The target was the minor capsid protein from Bacillaceae.

Target sequence: MIRSIPLSLLVHEVTYEEYLENERYGETYAQPVTIKKVRMEPVLSQQQRTSATVREQSMDRYILFFDMTHSEPKVQFKEKSKVTFNGQTYTVSKVSEVYAFSTIPHHIEVMLA

Starting nanobody, numbered sequentially along the chain: EVQLVESGGGLVQPGGSLRLSCAASGFYIGLNTAIGWVRRAPGKGEELVARLSLIYEDTSYADSVKGRFTISADISKNTAYLQMNSLRVEDTAVYYCAKGESRYGSPDDDFEYWGQGTLVTVSS

Modelled complex:
């Protein structure tokens, strides 16, 4: 049996602003939504490889974990959207839905740049 | 660089207990981390003793240690543990901590990084 992400690890809140593509007004964003019971994890070890070509992207990224059981409200994450955490604003670069044995995702991993 | 450093091994009498620690550096133990304890005894191959996936709260144990050993992790200390109780002479081995990734709800037994090992000797 695959369990949801433990609630004790889902201790963060973020503000999410969905990216809206609009030729008339340019880049715009929806009204902020506070998302509760998520997990923000920094990405450190992949950024210290010896390759110089990955140096700029490696130092400040996060993964946002959104658990389909515990995290609220339910949000459909979209690339180019903004996520604000502890006063810092990040851009959604990749959204990965992770499935176990259901047609509904177990959780969502959001890469933030 | 990713490093795993085991400690807490030593000499213990049968029926005794030890807690092994695995201090991680160069990465954070997090939801996508899989941690394993693998042991190697003289004249025997490698045995996966315990495996932990935090995101799924999934643990598994070799039949030889079920009920006696417990794997855990403390994210705040970036450290994994193996609590070994009711030790037997046949538990004598070098114990290795290993790290891999959890994916798609199924544990992957491809561990990418390994510690140097800590010796546990169970003897009267």
């Amino acid at each position: 049996m695959i369990r949801s992400i433990p609630l004790s690890l889902l201790v963060h809140e973020v503000t999410y602003e969905e990216y809206l593509e609009n030729e008339r007004y340019g880049e715009t964003y929806a009204q902020p939504v506070t998302i509760k019971k998520v997990r923000m994890e920094p990405v450190l070890s992949q950024q210290q490889r010896t390759s110089a070509t990955v140096r700029e992207q490696s130092m400040d990224r996060y993964i946002l974990f959104f658990d389909m059981t515990h995290s609220e409200p339910k949000v459909q994450f979209k690339e180019k959207s903004k996520v604000t955490f502890n006063g810092q604003t990040y851009t959604v670069s990749k959204v990965s839905e992770v499935y176990a044995f259901s047609t509904i995702p177990h959780h969502i991993e959001v890469m933030l740049a | 660089e990713v490093q795993l450093v085991e400690s807490g091994g030593g000499l213990v009498q049968p029926g005794g207990s030890l807690r092994l620690s695995c201090a991680a550096s160069g990465f954070y133990i997090g939801l996508n981390t899989a941690i394993g304890w693998v042991r190697r005894a003289p004249g025997k191959g490698e045995e996966l003793v315990a495996r932990l996936s935090l995101i799924y709260e999934d643990t598994s144990y070799a039949d030889s240690v079920k009920g006696r050993f417990t794997i855990s992790a403390d994210i705040s200390k970036n450290t994994a543990y193996l609590q070994m109780n009711s030790l037997r002479v046949e538990d004598t081995a070098v114990y290795y901590c290993a790290k891999g990734e959890s994916r798609y709800g199924s544990p992957d037994d491809d561990f990418e990084y390994w510690g140097q090992g800590t010796l546990v000797t169970v003897s009267s």

Every structure and outcome described here was computed rather than measured.

## Variant 1

G30A+E57N altered the binder's Gly30, which grazed target Glu41, and Glu57, which lay against target Pro6 and held Arg3 through a salt bridge and a backbone hydrogen bond. By the score, the variant was far inferior to its parent, the starting design. No reliable binding pose emerged, leaving the cause unresolved.

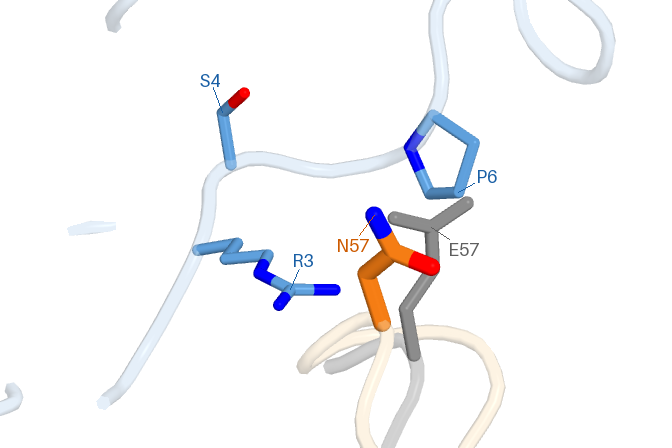
E57N is shown with the old side chain in gray, the new one in orange, and target Arg3, Ser4 and Pro6 in blue. In every panel, a dashed line is a polar contact in that particular model; the text goes by what most predictions agree on, which may be fewer bonds.

## Variant 2

G30A+N32R paired the same alanine with a change at Asn32, a CDR1 residue that rested on target Phe65 and hydrogen-bonded to Glu109. This variant was also far inferior and could not be placed with confidence. Both failures shared G30A, although neither isolated it.

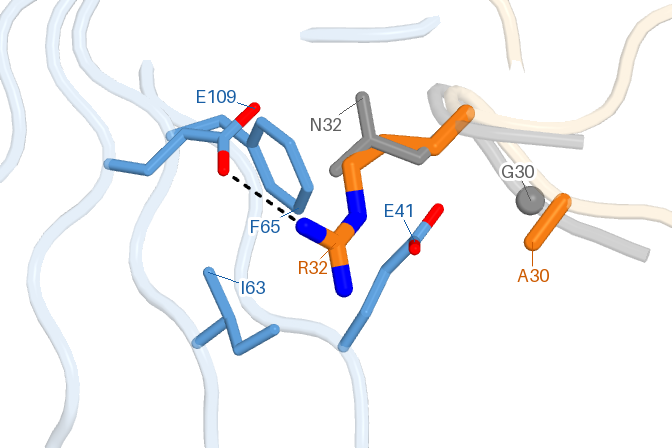
N32R and G30A are shown near target Glu41, Ile63, Phe65 and Glu109.

## Variant 3

G26S+Y28V+Y56T replaced a glycine without steady contacts and two aromatic residues: Tyr28, on target Pro42 and Leu44, and Tyr56, on target Ile2 and His106. The result scored as far inferior, with no dependable pose. Small branched side chains may have failed to cover the surface reached by the rings.

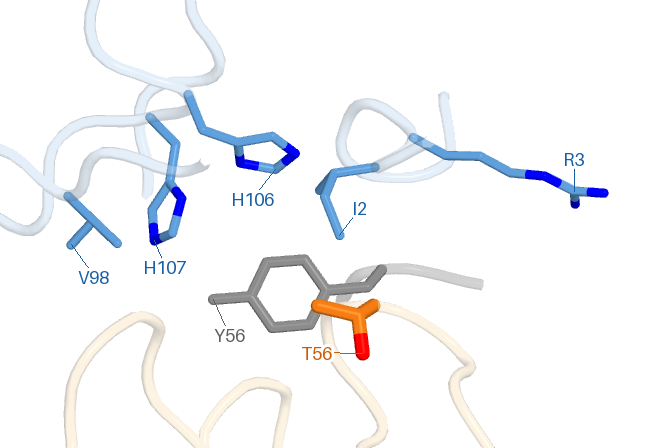
Y56T is shown among target Ile2, Arg3, Val98, His106 and His107.

## Variant 4

Y28F+G100A+R103S removed the hydroxyl from the ring lying on target Pro42 and Leu44 and changed two CDR3 residues that lacked stable contacts. It proved inferior to the parent. Its placement was too uncertain for contacts to explain the loss.

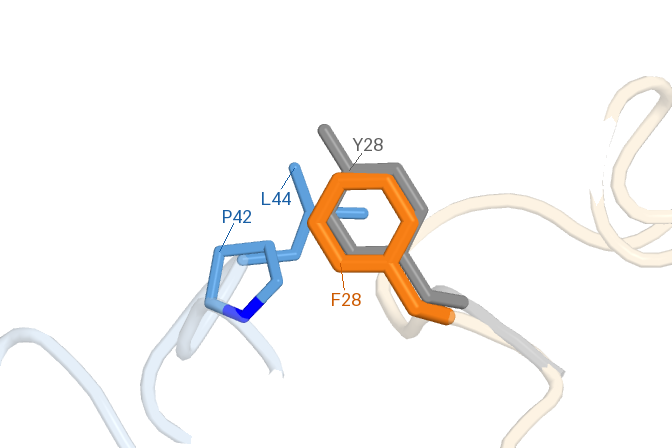
Y28F is shown beside target Pro42 and Leu44.

## Variant 5

L54I+E57N changed CDR2 at Leu54, which brushed target Pro6, and Glu57, the salt-bridge partner of target Arg3. The variant was superior by the score and became the parent. Ile54 lightly touched target Leu9 as well as Pro6, while Asn57 kept the backbone hydrogen bond to Arg3 and packed against Arg3 and Pro6. The salt bridge thus appeared dispensable. Isoleucine may have fitted the nonpolar patch better, but the two effects were not separated.

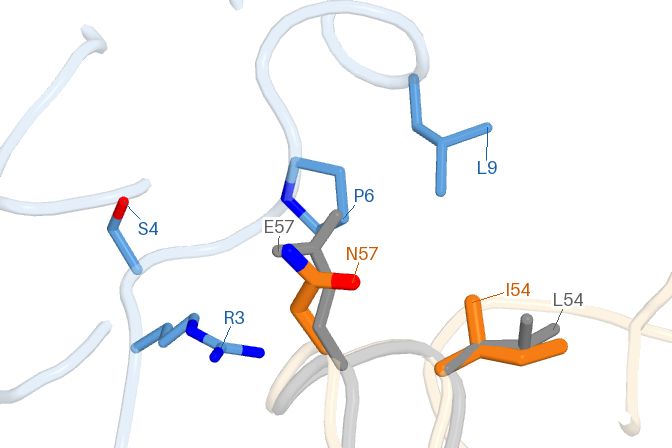
E57N and L54I are shown with target Arg3, Ser4, Pro6 and Leu9.

## Variant 6

N32R+P107D+D110G replaced the asparagine facing target Phe65 and Glu109, along with two CDR3 residues without steady contacts. The score was essentially unchanged, and the parent was retained. Arg32 formed a salt bridge with target Glu109 and lay across Ile63 and Phe65. Either these contacts added little or the CDR3 mutations offset them.

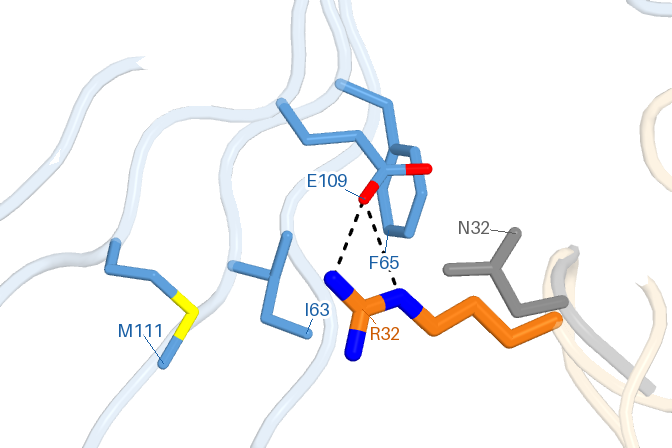
N32R is shown with target Ile63, Phe65, Glu109 and Met111.

## Variant 7

Y28F+I54L+N57Q altered Tyr28, on target Pro42 and Leu44; Ile54, near target Pro6 and Leu9; and Asn57, on target Arg3 and Pro6. The combination was inferior by the score. Phe28 preserved the packing, but Leu54 no longer reached Leu9, and Gln57 exchanged the hydrogen bond to Arg3 for one to the backbone of target Ser4. The CDR2 mutations therefore seemed the likelier cause.

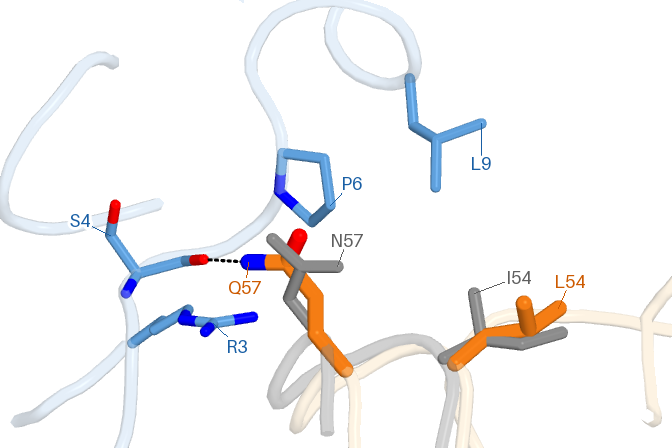
N57Q and I54L are shown near target Arg3, Ser4, Pro6 and Leu9.

## Variant 8

G26I+L31I+Y56L included Leu31, which sat among target Ile5, Leu9, Arg39, Glu41 and Phe65 and made a backbone hydrogen bond to Glu41. Gly26 skimmed target Leu44 and Gln46, and Tyr56 covered target Ile2 and His106. The variant was far inferior and yielded no trustworthy pose. Branching nearer the backbone at position 31, loss of the ring at 56 or added bulk at 26 could each have contributed.

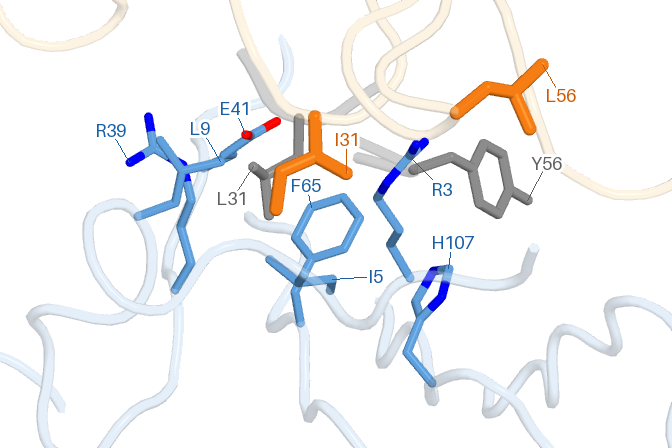
L31I and Y56L are shown with target Arg3, Ile5, Leu9, Arg39, Glu41, Phe65 and His107.

## Variant 9

N32L+I55L put leucine in place of Asn32, the hydrogen-bond partner of target Glu109, and Ile55, which nestled against target Ile5, Phe65 and His107. The score marked it as far inferior, and its binding mode was undetermined. A leucine side chain cannot hydrogen-bond to glutamate, and position 55 may also have depended on the shape of isoleucine.

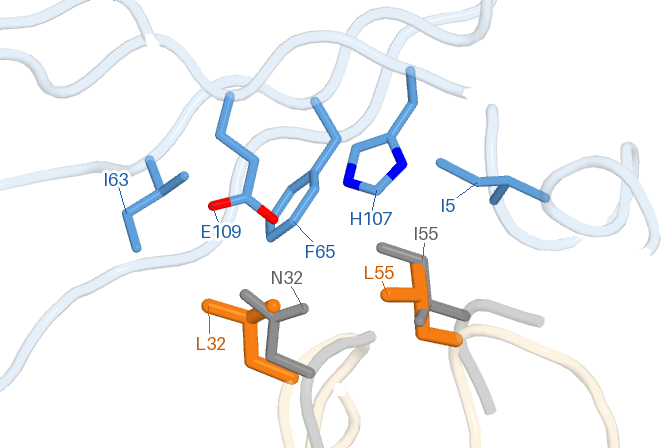
I55L and N32L are shown with target Ile5, Ile63, Phe65, His107 and Glu109.

## Variant 10

Y28F+D58A changed the tyrosine on target Pro42 and Leu44 and an aspartate with no lasting contact. It scored about level with the parent and was not carried forward. Phe28 touched the same two residues, and Ala58 made no steady contact. The hydroxyl thus seemed unnecessary, which pointed to the other mutations in variants 4 and 7.

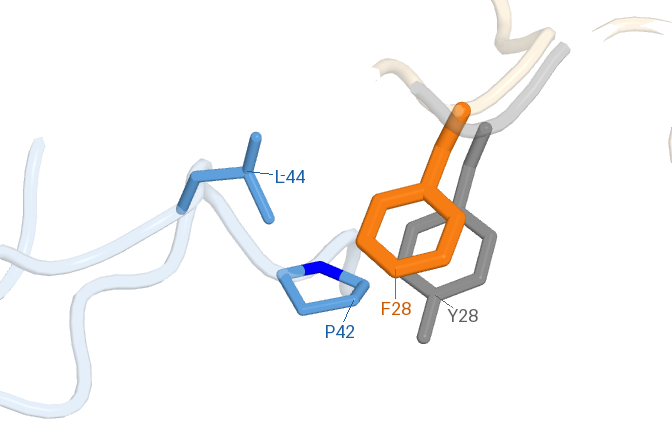
Y28F is shown against target Pro42 and Leu44.

## Variant 11

N32R+D58A+G105P altered Asn32, on target Phe65 and Glu109, and two residues that had no stable contacts. Superior by the score, it became the new parent. Arg32 stayed on Phe65 and formed a salt bridge with Glu109, Ala58 grazed target Met1, and Pro105 packed against target Ile2 and Phe101. The binder's Tyr56 also gained a hydrogen bond between its backbone and that of target Arg3. Since N32R and D58A had each appeared in a neutral variant, the added packing and rigidity of proline may have mattered, alone or together with them.

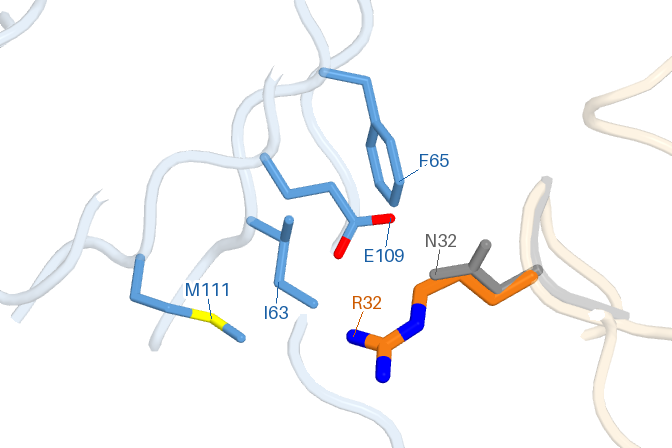
N32R is shown beside target Ile63, Phe65, Glu109 and Met111.

## Variant 12

R32N+L52I reverted the arginine paired with target Glu109 and changed Leu52, which had no steady contact. This variant was inferior to the parent. Asn32 offered a hydrogen bond in place of the salt bridge, and the backbone bond from Tyr56 to target Arg3 disappeared. Ile52 made no contact, so the loss suggested a preference for arginine in this background, although an indirect effect of L52I remained possible.

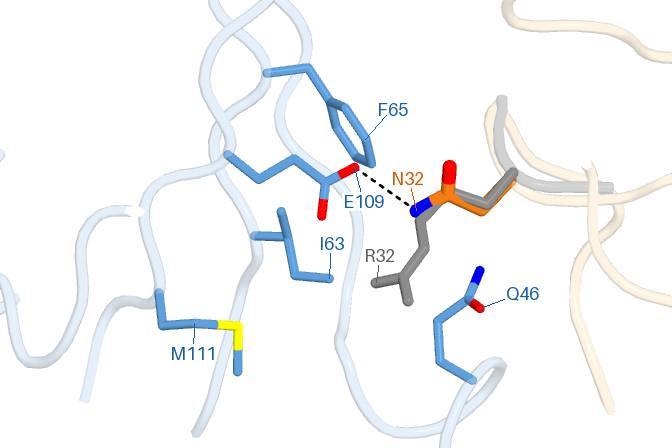
R32N is shown with target Gln46, Ile63, Phe65, Glu109 and Met111.

## Variant 13

G26S+N57S+P105L replaced Gly26, then without stable contacts; Asn57, which engaged target Arg3 and Pro6; and Pro105, on target Ile2 and Phe101. By the score, the result was inferior. Ser57 touched Arg3 but left Pro6 and hydrogen-bonded to the backbone of target Ser4, while Leu105 kept only Phe101. A new contact between binder Tyr104 and target Ala100 apparently did not compensate for the altered fit along the target's N-terminal segment.

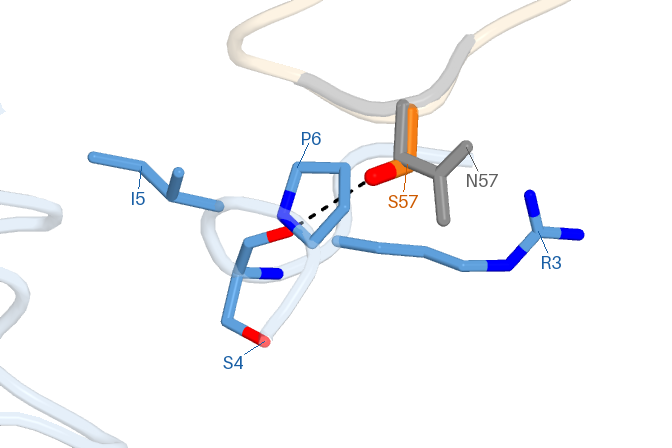
N57S is shown alongside target Arg3, Ser4, Ile5 and Pro6.

## Variant 14

L31Y+P105L changed the leucine surrounded by target Ile5, Leu9, Arg39, Glu41 and Phe65, and the proline on target Ile2 and Phe101. It was far inferior, and no convincing complex was predicted. Because variant 13 had retained a pose with P105L, a tyrosine too large for the pocket was the more plausible cause.

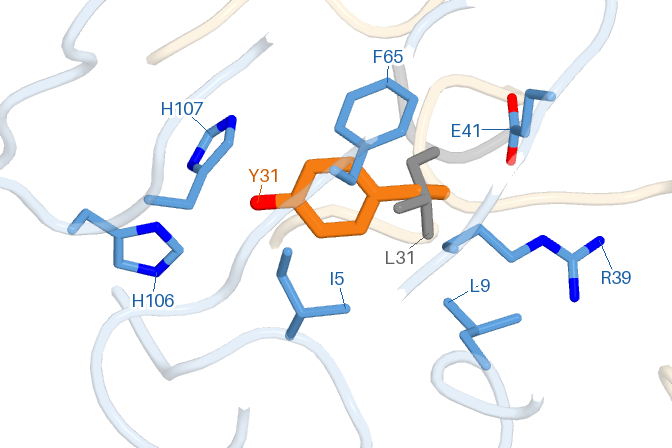
L31Y is shown among target Ile5, Leu9, Arg39, Glu41 and Phe65.

## Variant 15

R32N+I54L+N57E restored starting residues at Arg32, on target Phe65 and Glu109; Ile54, near target Pro6 and Leu9; and Asn57, on target Arg3 and Pro6. The reversion scored as inferior. Asn32 hydrogen-bonded to Glu109, Leu54 lost Leu9, and both backbone hydrogen bonds to Arg3 vanished. Salt bridges formed from binder Glu57 to Arg3 and from binder Arg103 to Glu109, suggesting that charge pairs alone could not replace the lost contacts.

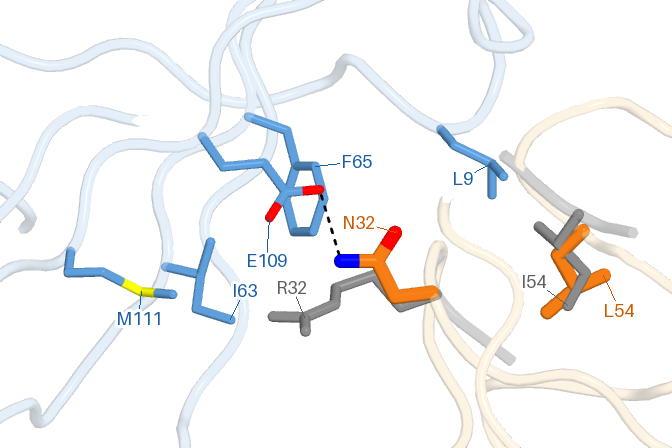
R32N and I54L are shown with target Leu9, Ile63, Phe65, Glu109 and Met111.

## Variant 16

L31V+K99Y+Y113W altered the pocket leucine together with Lys99, which had no steady contact, and Tyr113, which brushed target Gln46. The variant was far inferior by the score. Val31 kept target Leu9, Glu41 and Phe65 and the backbone hydrogen bond, but fell short of Ile5 and Arg39. Neither new aromatic residue engaged the target. An underfilled pocket was a likely reason, though the other mutations could have disturbed CDR3.

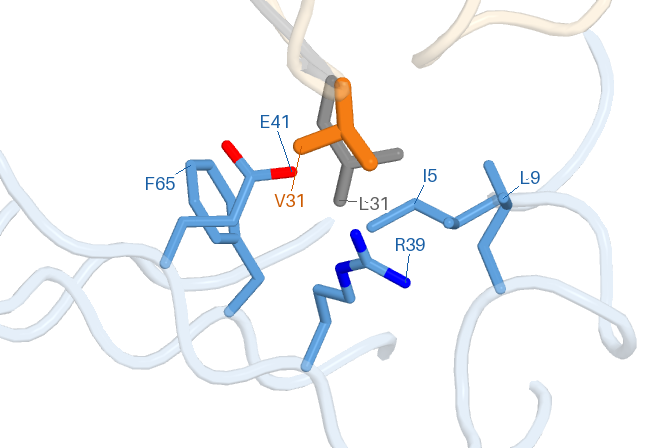
L31V is shown with target Ile5, Leu9, Arg39, Glu41 and Phe65.

## Variant 17

G30A+G100A+E101K changed Gly30, in light contact with target Glu41, and two CDR3 residues without stable contacts. It was superior to the parent and was adopted. Ala30 still only grazed Glu41, and binder Ala100 and Lys101 made no steady contacts. Elsewhere, Arg103 gained a salt bridge to target Glu109, while Tyr28 lost target Pro42 and Pro105 lost target Phe101. The benefit may have been indirect, through a shift in CDR3. G30A and G100A had both appeared in inferior variants, so their effects probably depended on context.

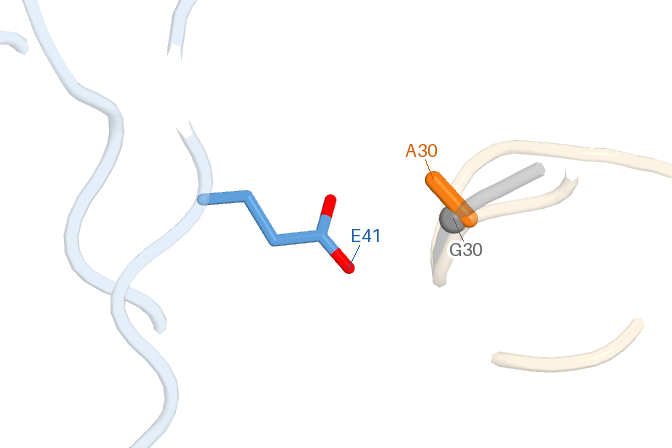
G30A is shown next to target Glu41.

## The resulting design and the target's preferences

Variant 17 was the best design overall, carrying G30A+N32R+L54I+E57N+D58A+G100A+E101K+G105P. It was far superior to the starting nanobody by the score, and its interface was predicted with moderate confidence.

Final sequence: EVQLVESGGGLVQPGGSLRLSCAASGFYIALRTAIGWVRRAPGKGEELVARLSIIYNATSYADSVKGRFTISADISKNTAYLQMNSLRVEDTAVYYCAKAKSRYPSPDDDFEYWGQGTLVTVSS

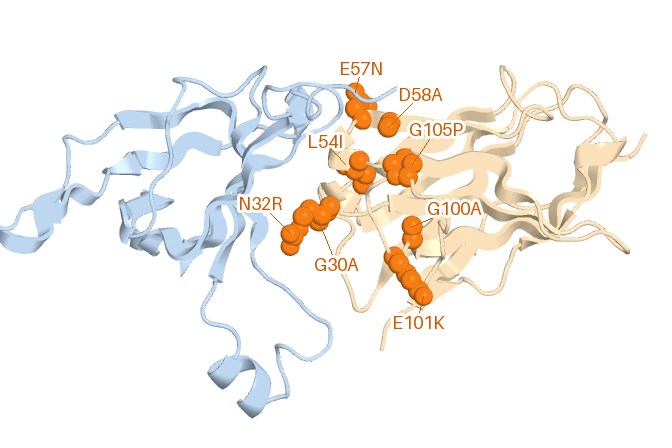
The final complex is shown with the target in pale blue, the binder in pale orange and side chains that differ from the start as orange spheres.

The predictions favored a hydrophobic center in which binder Leu31 filled the pocket formed by target Ile5, Leu9, Arg39, Glu41 and Phe65, and Ile55 lay against target Ile5, Phe65 and His107. Aromatic rings flanked it, with Tyr56 on target Ile2 and His106 and tyrosine or phenylalanine at position 28 on target Leu44. Framework Ile75 added packing on target Leu9. Positive charge suited target Glu109, which paired with binder Arg32 and Arg103. Along the target's N-terminal segment, the favored designs combined Ile54, a neutral Asn57 and Pro105 with a backbone hydrogen bond from Tyr56 to target Arg3.

The predictions disfavored variants that resized or reshaped Leu31, removed the ring at position 56, placed leucine at both 32 and 55, or replaced Asn57 or Pro105. As every variant carried several mutations, these preferences applied most securely to the combinations tried.